# Tracing mutations in a minibinder against UPF0102 protein Dtox_1218

The target is UPF0102 protein Dtox_1218 from Eubacteriales.

Target sequence: MTVKKQLLGRLGESVAARYLYSKGFIIIHQNFRCRLGEIDIIAREKGVTVFVEVRSRCGSSYGLPQESVVIKKQVKLRKLAQYYIARYALTGDFRFDVVAVMFEQDNSIKLIEHFRNAF

Starting binder sequence: NKDKLMAFLVEIEVDGKEYDLAIAIFPNKDGSRTADFFLYADGNIIRFTLPVEDFNSEDEESEIRKKLIEFLESEEFAEKVLEEIKKYAQ

Here is the predicted structure of the unmutated complex.
């Protein structure tokens, strides 16, 4: 992964967290890390704990991920969420959202899309 | 618009070494702004956050970009970059 792609990923995570905060979410963790991997954003909305995957894209570049790659990331995130829930003894409802952040070629923000219950 | 999240991807030079830097600037409720910096150094991304008092909430994006570039070229910011790299290495 190129340096630019890595940096855009981190920008997208920061932008997504601020976007969710502006929509009334409570941001609990950003970039939670453990042996199993990393969760981009853990947030809470109206009593529901929300595990958020952030996807960042630049310019007119449009890449649909391979279906097998998407499934692997979803399985991994579910394992991470189970670890987090057990580690912090969380109860109640949980869900998985996706936030897509699209950047223009000049790195300005083009669009932010929030997909509730995305998987 | 003054409530908009802004993002920049730039290259800076500190002590003769070049770094790639990503910056997200966002408004606070009190009208001030905060900037998240993501510094690529030696294969790692180092995050740090600074208040950006000089970035008025009413500034146009082009004016904010100019103020940002001036700040990024300052000795104050260069010292911050070196400080953050040292902290990360610990």
């Amino acid at each position: 992964m190129t340096v630019k792609k890595q940096l855009l990923g981190r920008l997208g995570e920061s932008v997504a967290a601020r976007y969710l905060y502006s929509k009334g979410f409570i941001i609990i963790h950003q970039n939670f890390r453990c042996r199993l991997g990393e969760i981009d954003i853990i947030a809470r909305e109206k009593g529901v704990t929300v595990f958020v995957e952030v996807r960042s894209r630049c310019g007119s570049s449009y890449g649909l991920p391979q279906e097998s790659v998407v499934i692997k990331k979803q399985v991994k995130l579910r394992k991470l969420a189970q670890y987090y829930i057990a580690r912090y003894a969380l109860t109640g409802d949980f869900r998985f959202d996706v936030v897509a952040v699209m950047f223009e070629q000049d790195n300005s923000i083009k669009l932010i899309e929030h997909f509730r219950n995305a998987f | 618009n003054k409530d908009k999240l802004m993002a920049f991807l730039v290259e800076i030079e500190v002590d003769g070494k070049e770094y790639d830097l990503a910056i997200a600037i966002f408004p606070n409720k009190d009208g001030s702004r905060t900037a998240d910096f993501f510094l690529y150094a030696d294969g790692n991304i180092i995050r740090f956050t600074l208040p950006v008092e000089d970035f008025n909430s009413e500034d146009e994006e082009s004016e904010i970009r100019k103020k940002l570039i001036e700040f990024l070229e300052s000795e104050e910011f260069a010292e911050k970059v070196l400080e953050e790299i040292k902290k990360y290495a610990q």

All structures and binding changes here are computed predictions, not measurements.

## Step 1: E53K

In terms of predicted binding, E53K is neither a gain nor a loss relative to the reference, meaning the best design so far, here the starting binder. Position 53 lies in a binder loop, where neither glutamate nor lysine makes lasting contact with the target. That probably explains why reversing the charge matters so little. E53 stays.

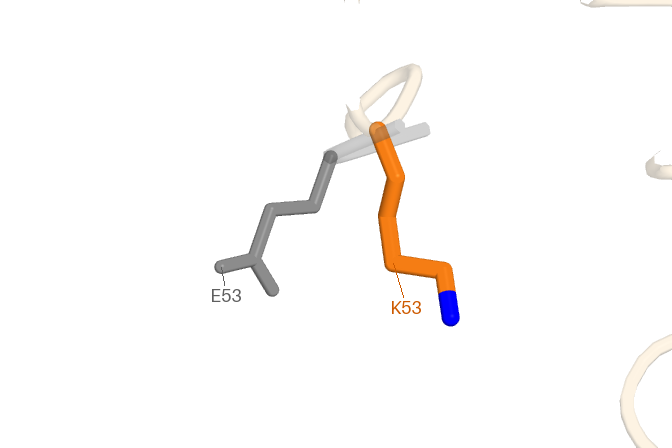
E53K, with the old side chain gray and the new one orange; target residues, blue in these close-ups, are too distant to appear here. Each close-up shows one of several predicted models, with close polar atoms joined by dashes; the discussion ignores those that don't recur across predictions.

## Step 2: I45Q

Following I45Q, the target is predicted to be bound less well than by the reference. I45, on the binder's fourth strand, rests against target residues Q6, L7 and R10, while the variant cannot be placed reliably on the target. A polar amide is probably a poor partner for a leucine and the hydrocarbon stems of its neighbours. I45 is kept.

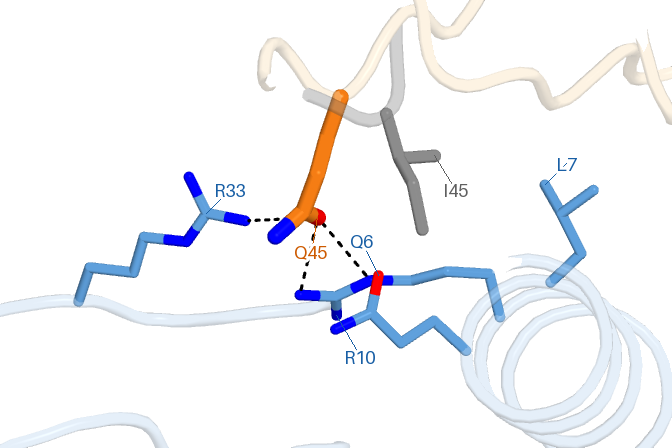
I45Q beside target residues Q6, L7, R10 and R33.

## Step 3: D59E

The D59E variant is modelled to engage the target about as strongly as the reference does. The mutation lengthens an acidic side chain in a binder loop, and neither version has a stable partner on the target. The reference is unchanged.

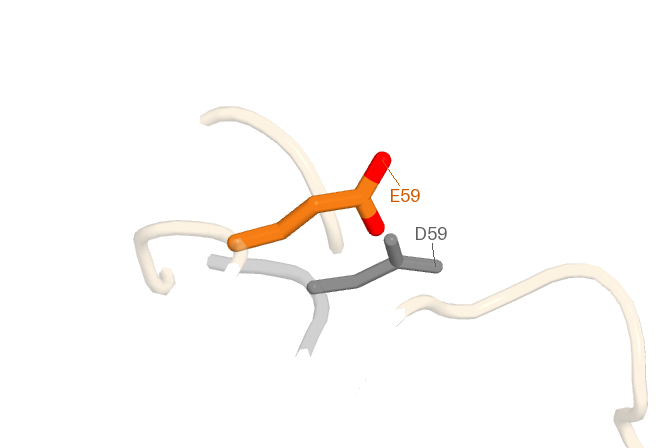
D59E, with no target residue near enough to draw.

## Step 4: L21N/D36S

The predicted consequence of L21N/D36S for complex formation is a large loss. L21, on the binder's second strand, only grazes target L7, whereas D36, on the third, hydrogen-bonds to target S14. No dependable bound arrangement emerges for the variant. Serine may be too short to preserve that bond, and asparagine may unsettle the strand, but this step cannot separate the two. Neither is kept.

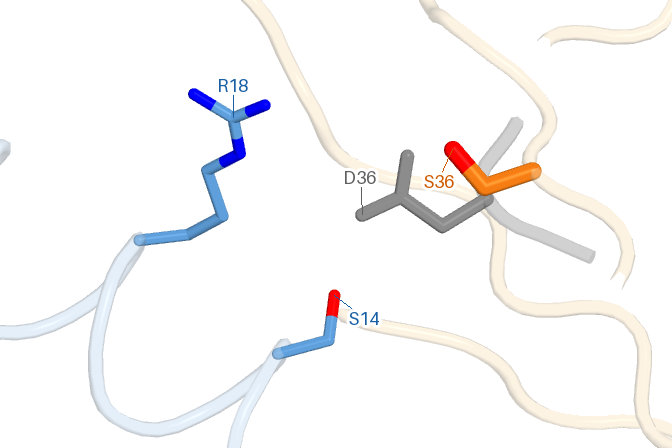
D36S near target S14 and R18, with the variant superimposed on the reference pose.

## Step 5: F26D/R47I

One would expect F26D/R47I to bind the target far more weakly than the reference. Binder F26, on the second strand, lies against target R18, and binder R47, on the fourth, brushes target Q30. The variant's placement is uncertain. Aspartate might look like a natural partner for arginine, but it removes the broad surface that R18 leans on. That is a plausible cause, although R47I could contribute, and both are dropped.

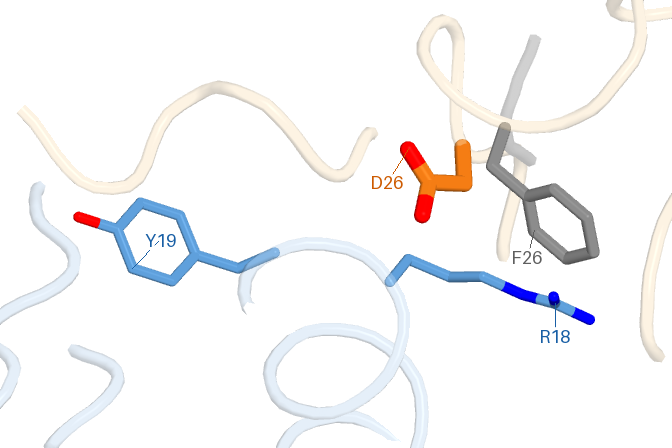
F26D near target R18 and Y19, overlaid on the reference pose.

## Step 6: A22G

For predicted binding, A22G is an improvement over the reference. A22, on the binder's second strand, sits against target L7 and L11. Glycine only skims them, and binder A7 also loses its contact with L11. These contacts do not explain the gain, though removing the methyl group may let the target helix settle differently on the sheet. The variant becomes the reference.

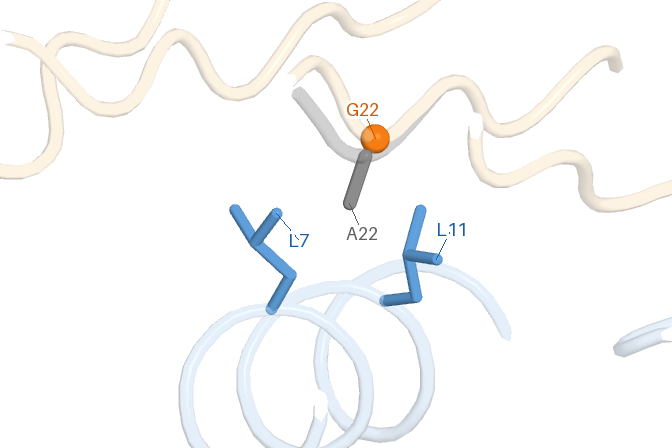
A22G facing target L7 and L11.

## Step 7: A24H

After A24H, the target is expected to be bound far less well than by the reference. A24, further along the binder's second strand, lightly touches target L11, S14 and V15. With histidine, no convincing complex is predicted. The likely reason is crowding, since the helix passes close enough to reach even a methyl group. A24 stays.

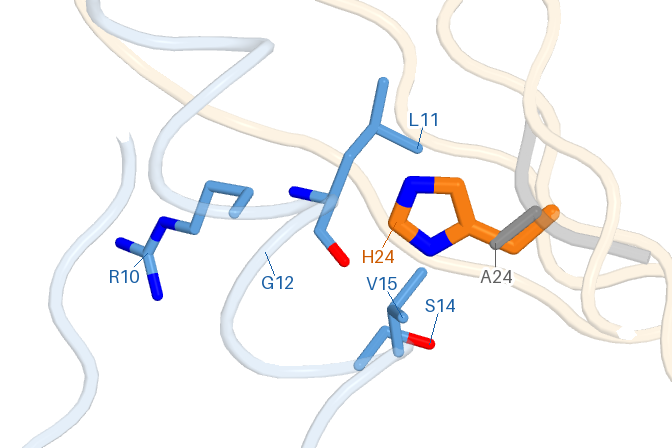
A24H superimposed on the reference pose, among target R10, L11, G12, S14 and V15.

## Step 8: D36L

The D36L variant is predicted to engage the target much less strongly than the reference does. The hydrogen bond from binder D36 to target S14 gives way to a faint touch. Leucine resembles aspartate in shape but its side chain cannot accept a hydrogen bond, which suggests that polar chemistry matters here. The mutation is discarded.

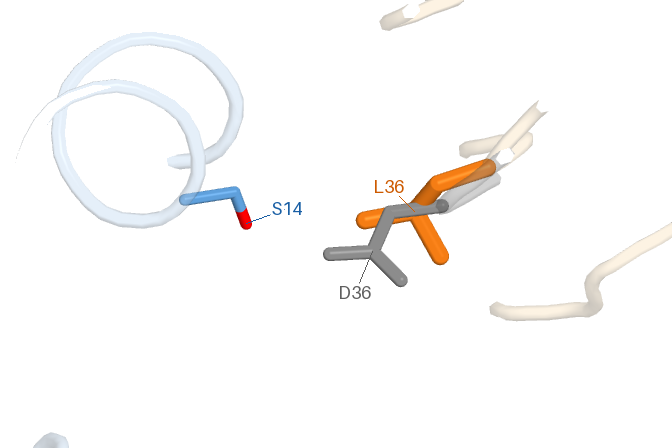
D36L opposite target S14.

## Step 9: D36S

For D36S alone, the computed effect on complex formation is a large loss. Where the reference holds target S14 through binder D36, the variant has no well-defined binding position. Polarity alone seems insufficient: aspartate's reach, charge or both appear to count. This mutation could account for the loss in step 4, leaving the effect of L21N unknown. D36 remains.

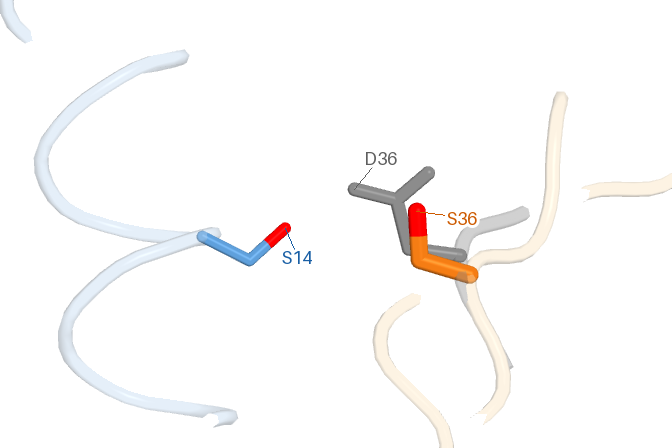
D36S next to target S14.

## Step 10: I23Y/P27A

Compared with the reference, I23Y/P27A is expected to bind far more weakly. Both positions are on the binder's second strand, where I23 grazes target L11 and the backbone of P27 hydrogen-bonds to target R18. The variant cannot be positioned with confidence. Proline may hold that backbone in a useful shape, or tyrosine may fit badly; the pair leaves this open. Neither is carried forward.

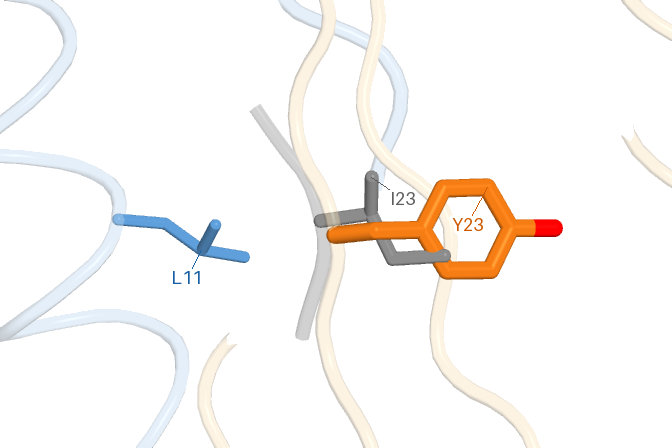
I23Y near target L11, overlaid on the reference pose.

## Step 11: L5M

In terms of modelled binding, L5M improves on the reference. In this binder loop, leucine contacts target R18 and Y19, and methionine keeps both while adding V15. Its longer, unbranched side chain probably follows the helix surface more closely. L5M joins A22G in the reference.

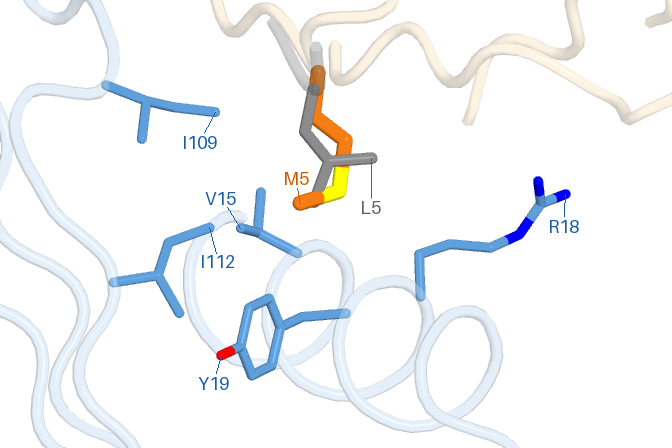
L5M with target V15, R18, Y19, I109 and I112.

## Step 12: M5F/A7H

Following M5F/A7H, the target is predicted to be held less well than by the reference. Binder F5 retains target V15 and R18 but trades Y19 for I109 and I112. On the binder's first strand, H7 keeps target F103, loses I109, and gains L11 and N107, hydrogen-bonding to the latter through both backbone and side chain. Target N107 also gains a contact with binder F8 and a hydrogen bond with binder R65, while parting from binder L9.

New contacts therefore need not improve predicted binding. Two added rings may strain the fit, but the contacts give no clear cause. Both mutations are dropped.

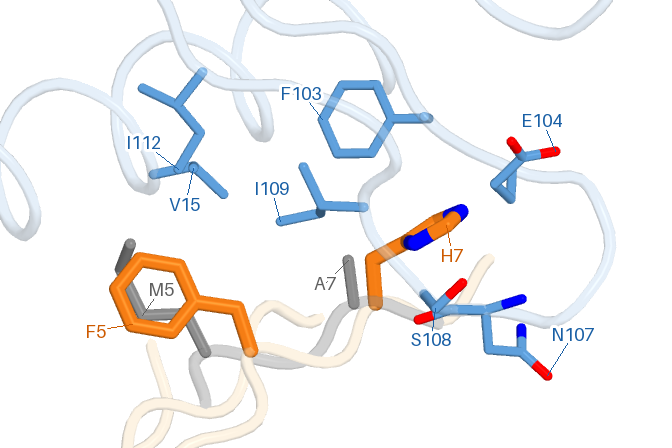
M5F/A7H near target residues including V15, F103, N107, I109 and I112.

## Step 13: L9Y

The L9Y variant is computed to engage the target far less strongly than the reference does. L9, on the binder's first strand, nestles among target K4, L7, L8, L11 and N107. Tyrosine loses L8 and L11 while keeping the rest. Its flat, hydroxyl-tipped ring probably fits this leucine-rich patch less snugly. L9 is retained.

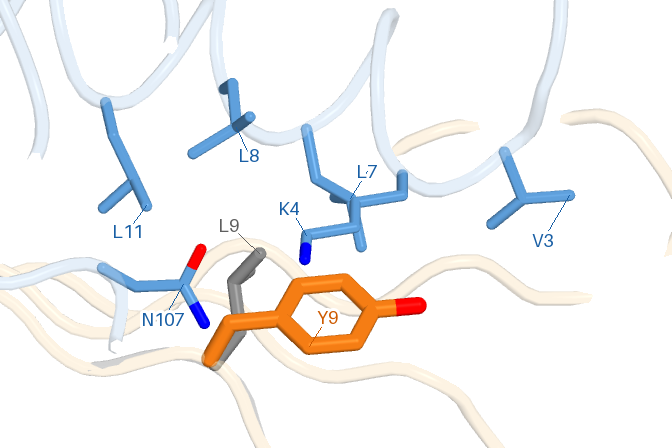
L9Y among target V3, K4, L7, L8, L11 and N107.

## Step 14: A7I/D20P

A7I/D20P brings a predicted gain in complex formation. Binder A7 reaches target F103 and I109, and isoleucine extends this to L11, V15 and N107. Position 20, on the binder's second strand, contacts target V3 as either aspartate or proline. Binder D36 also comes to rest against target S14.

Isoleucine suits a strand and plausibly fills a hydrophobic hollow, while proline offers valine an uncharged neighbour. Either could drive the gain, and both enter the reference.

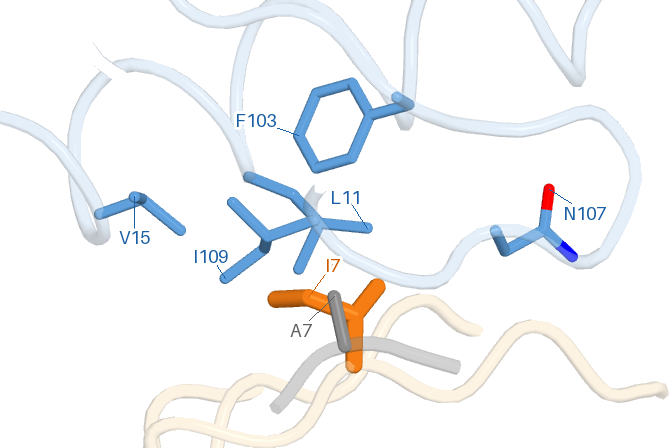
A7I with target L11, V15, F103, N107 and I109.

## Step 15: F26L/P51E

One would expect F26L/P51E to bind more tightly than the reference. Binder L26 keeps target S14 and R18, gives up V15 and adds a hydrogen bond from its backbone to R18. Elsewhere, binder M5 regains target Y19, binder K29 meets target Y21, and binder I7 loses target I109.

Position 51, on the binder's fourth strand, has no persistent target contact before or after. A small resettling around L26 is thus an appealing explanation, but P51E could act through the fold. Both are carried forward.

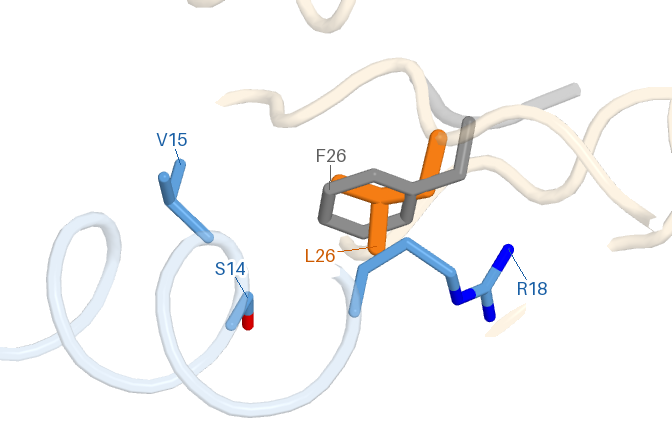
F26L beside target S14, V15 and R18.

## Step 16: L21W

For predicted binding, L21W is a setback relative to the reference. Tryptophan, like leucine, only brushes target L7, and binder R47 gains a contact with target Q30. Nothing in these contacts accounts for the loss, though the bulky ring may disturb the binder's own packing. L21 stays.

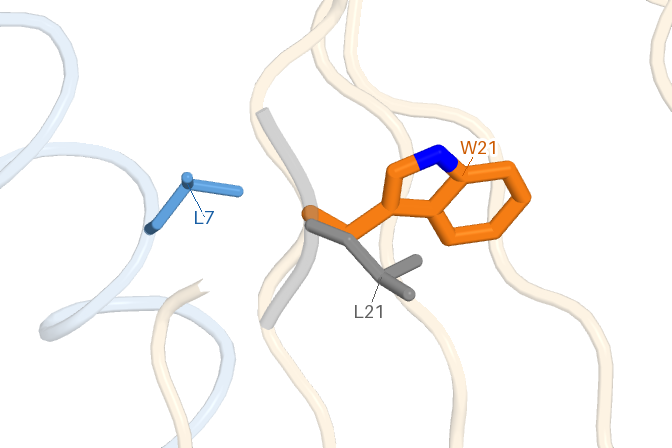
L21W near target L7.

## Step 17: I23F

With I23F, the target is predicted to be bound about as well as by the reference. Either side chain just skims target L11, and binder L26 loses its contact with target S14. A ring is tolerated here, hinting that the loss in step 10 comes from tyrosine's hydroxyl or from P27A, although the reference has since changed. I23 is kept.

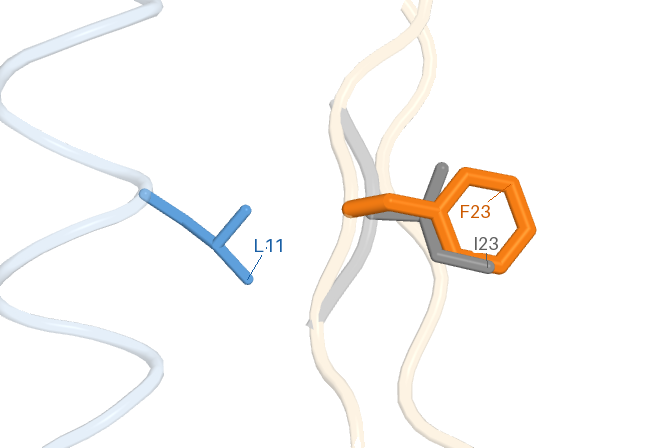
I23F near target L11.

## The resulting design

The best design carries L5M/A7I/D20P/A22G/F26L/P51E. It is predicted to bind far better than the starting binder, and its interface is modelled with confidence.

Final binder sequence: NKDKMMIFLVEIEVDGKEYPLGIAILPNKDGSRTADFFLYADGNIIRFTLEVEDFNSEDEESEIRKKLIEFLESEEFAEKVLEEIKKYAQ

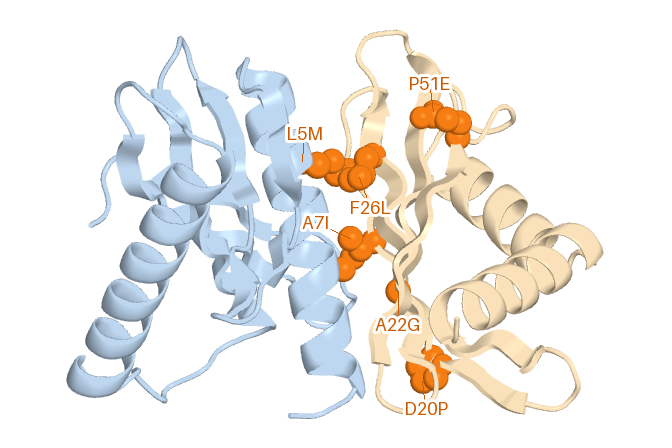
The whole final complex, with the target pale blue, the binder pale orange and the mutated side chains as orange spheres.

## What this target wants from a binder

The predictions favor a sheet laid along the target helix that runs through L7, L11 and R18, presenting mostly aliphatic side chains. Binder L9 sits among the target's leucines, I7 bridges target L11, F103 and N107, and flexible M5 covers target V15, R18 and Y19. Binder P20 and Y40 meet target V3, while hydrophobic F38 and I45 flank target R10. The support for I7, P20 and L26 comes only from paired mutations, and F38 and Y40 are untested.

Where the helix runs close to the sheet, the predictions favor small binder residues, G22 and A24. They also favor aspartate at binder position 36 to hydrogen-bond with target S14. Target R18 is held by the nonpolar side chain of binder L26 and by hydrogen bonds with N28 and the backbones of L26 and P27.

The single mutations argue against histidine at binder position 24, tyrosine at 9, tryptophan at 21, glutamine at 45, and leucine or serine at 36. M5F/A7H, F26D/R47I and I23Y/P27A are disfavored as pairs. The mutations tried at loop positions 53 and 59, away from the target, leave predicted binding about the same.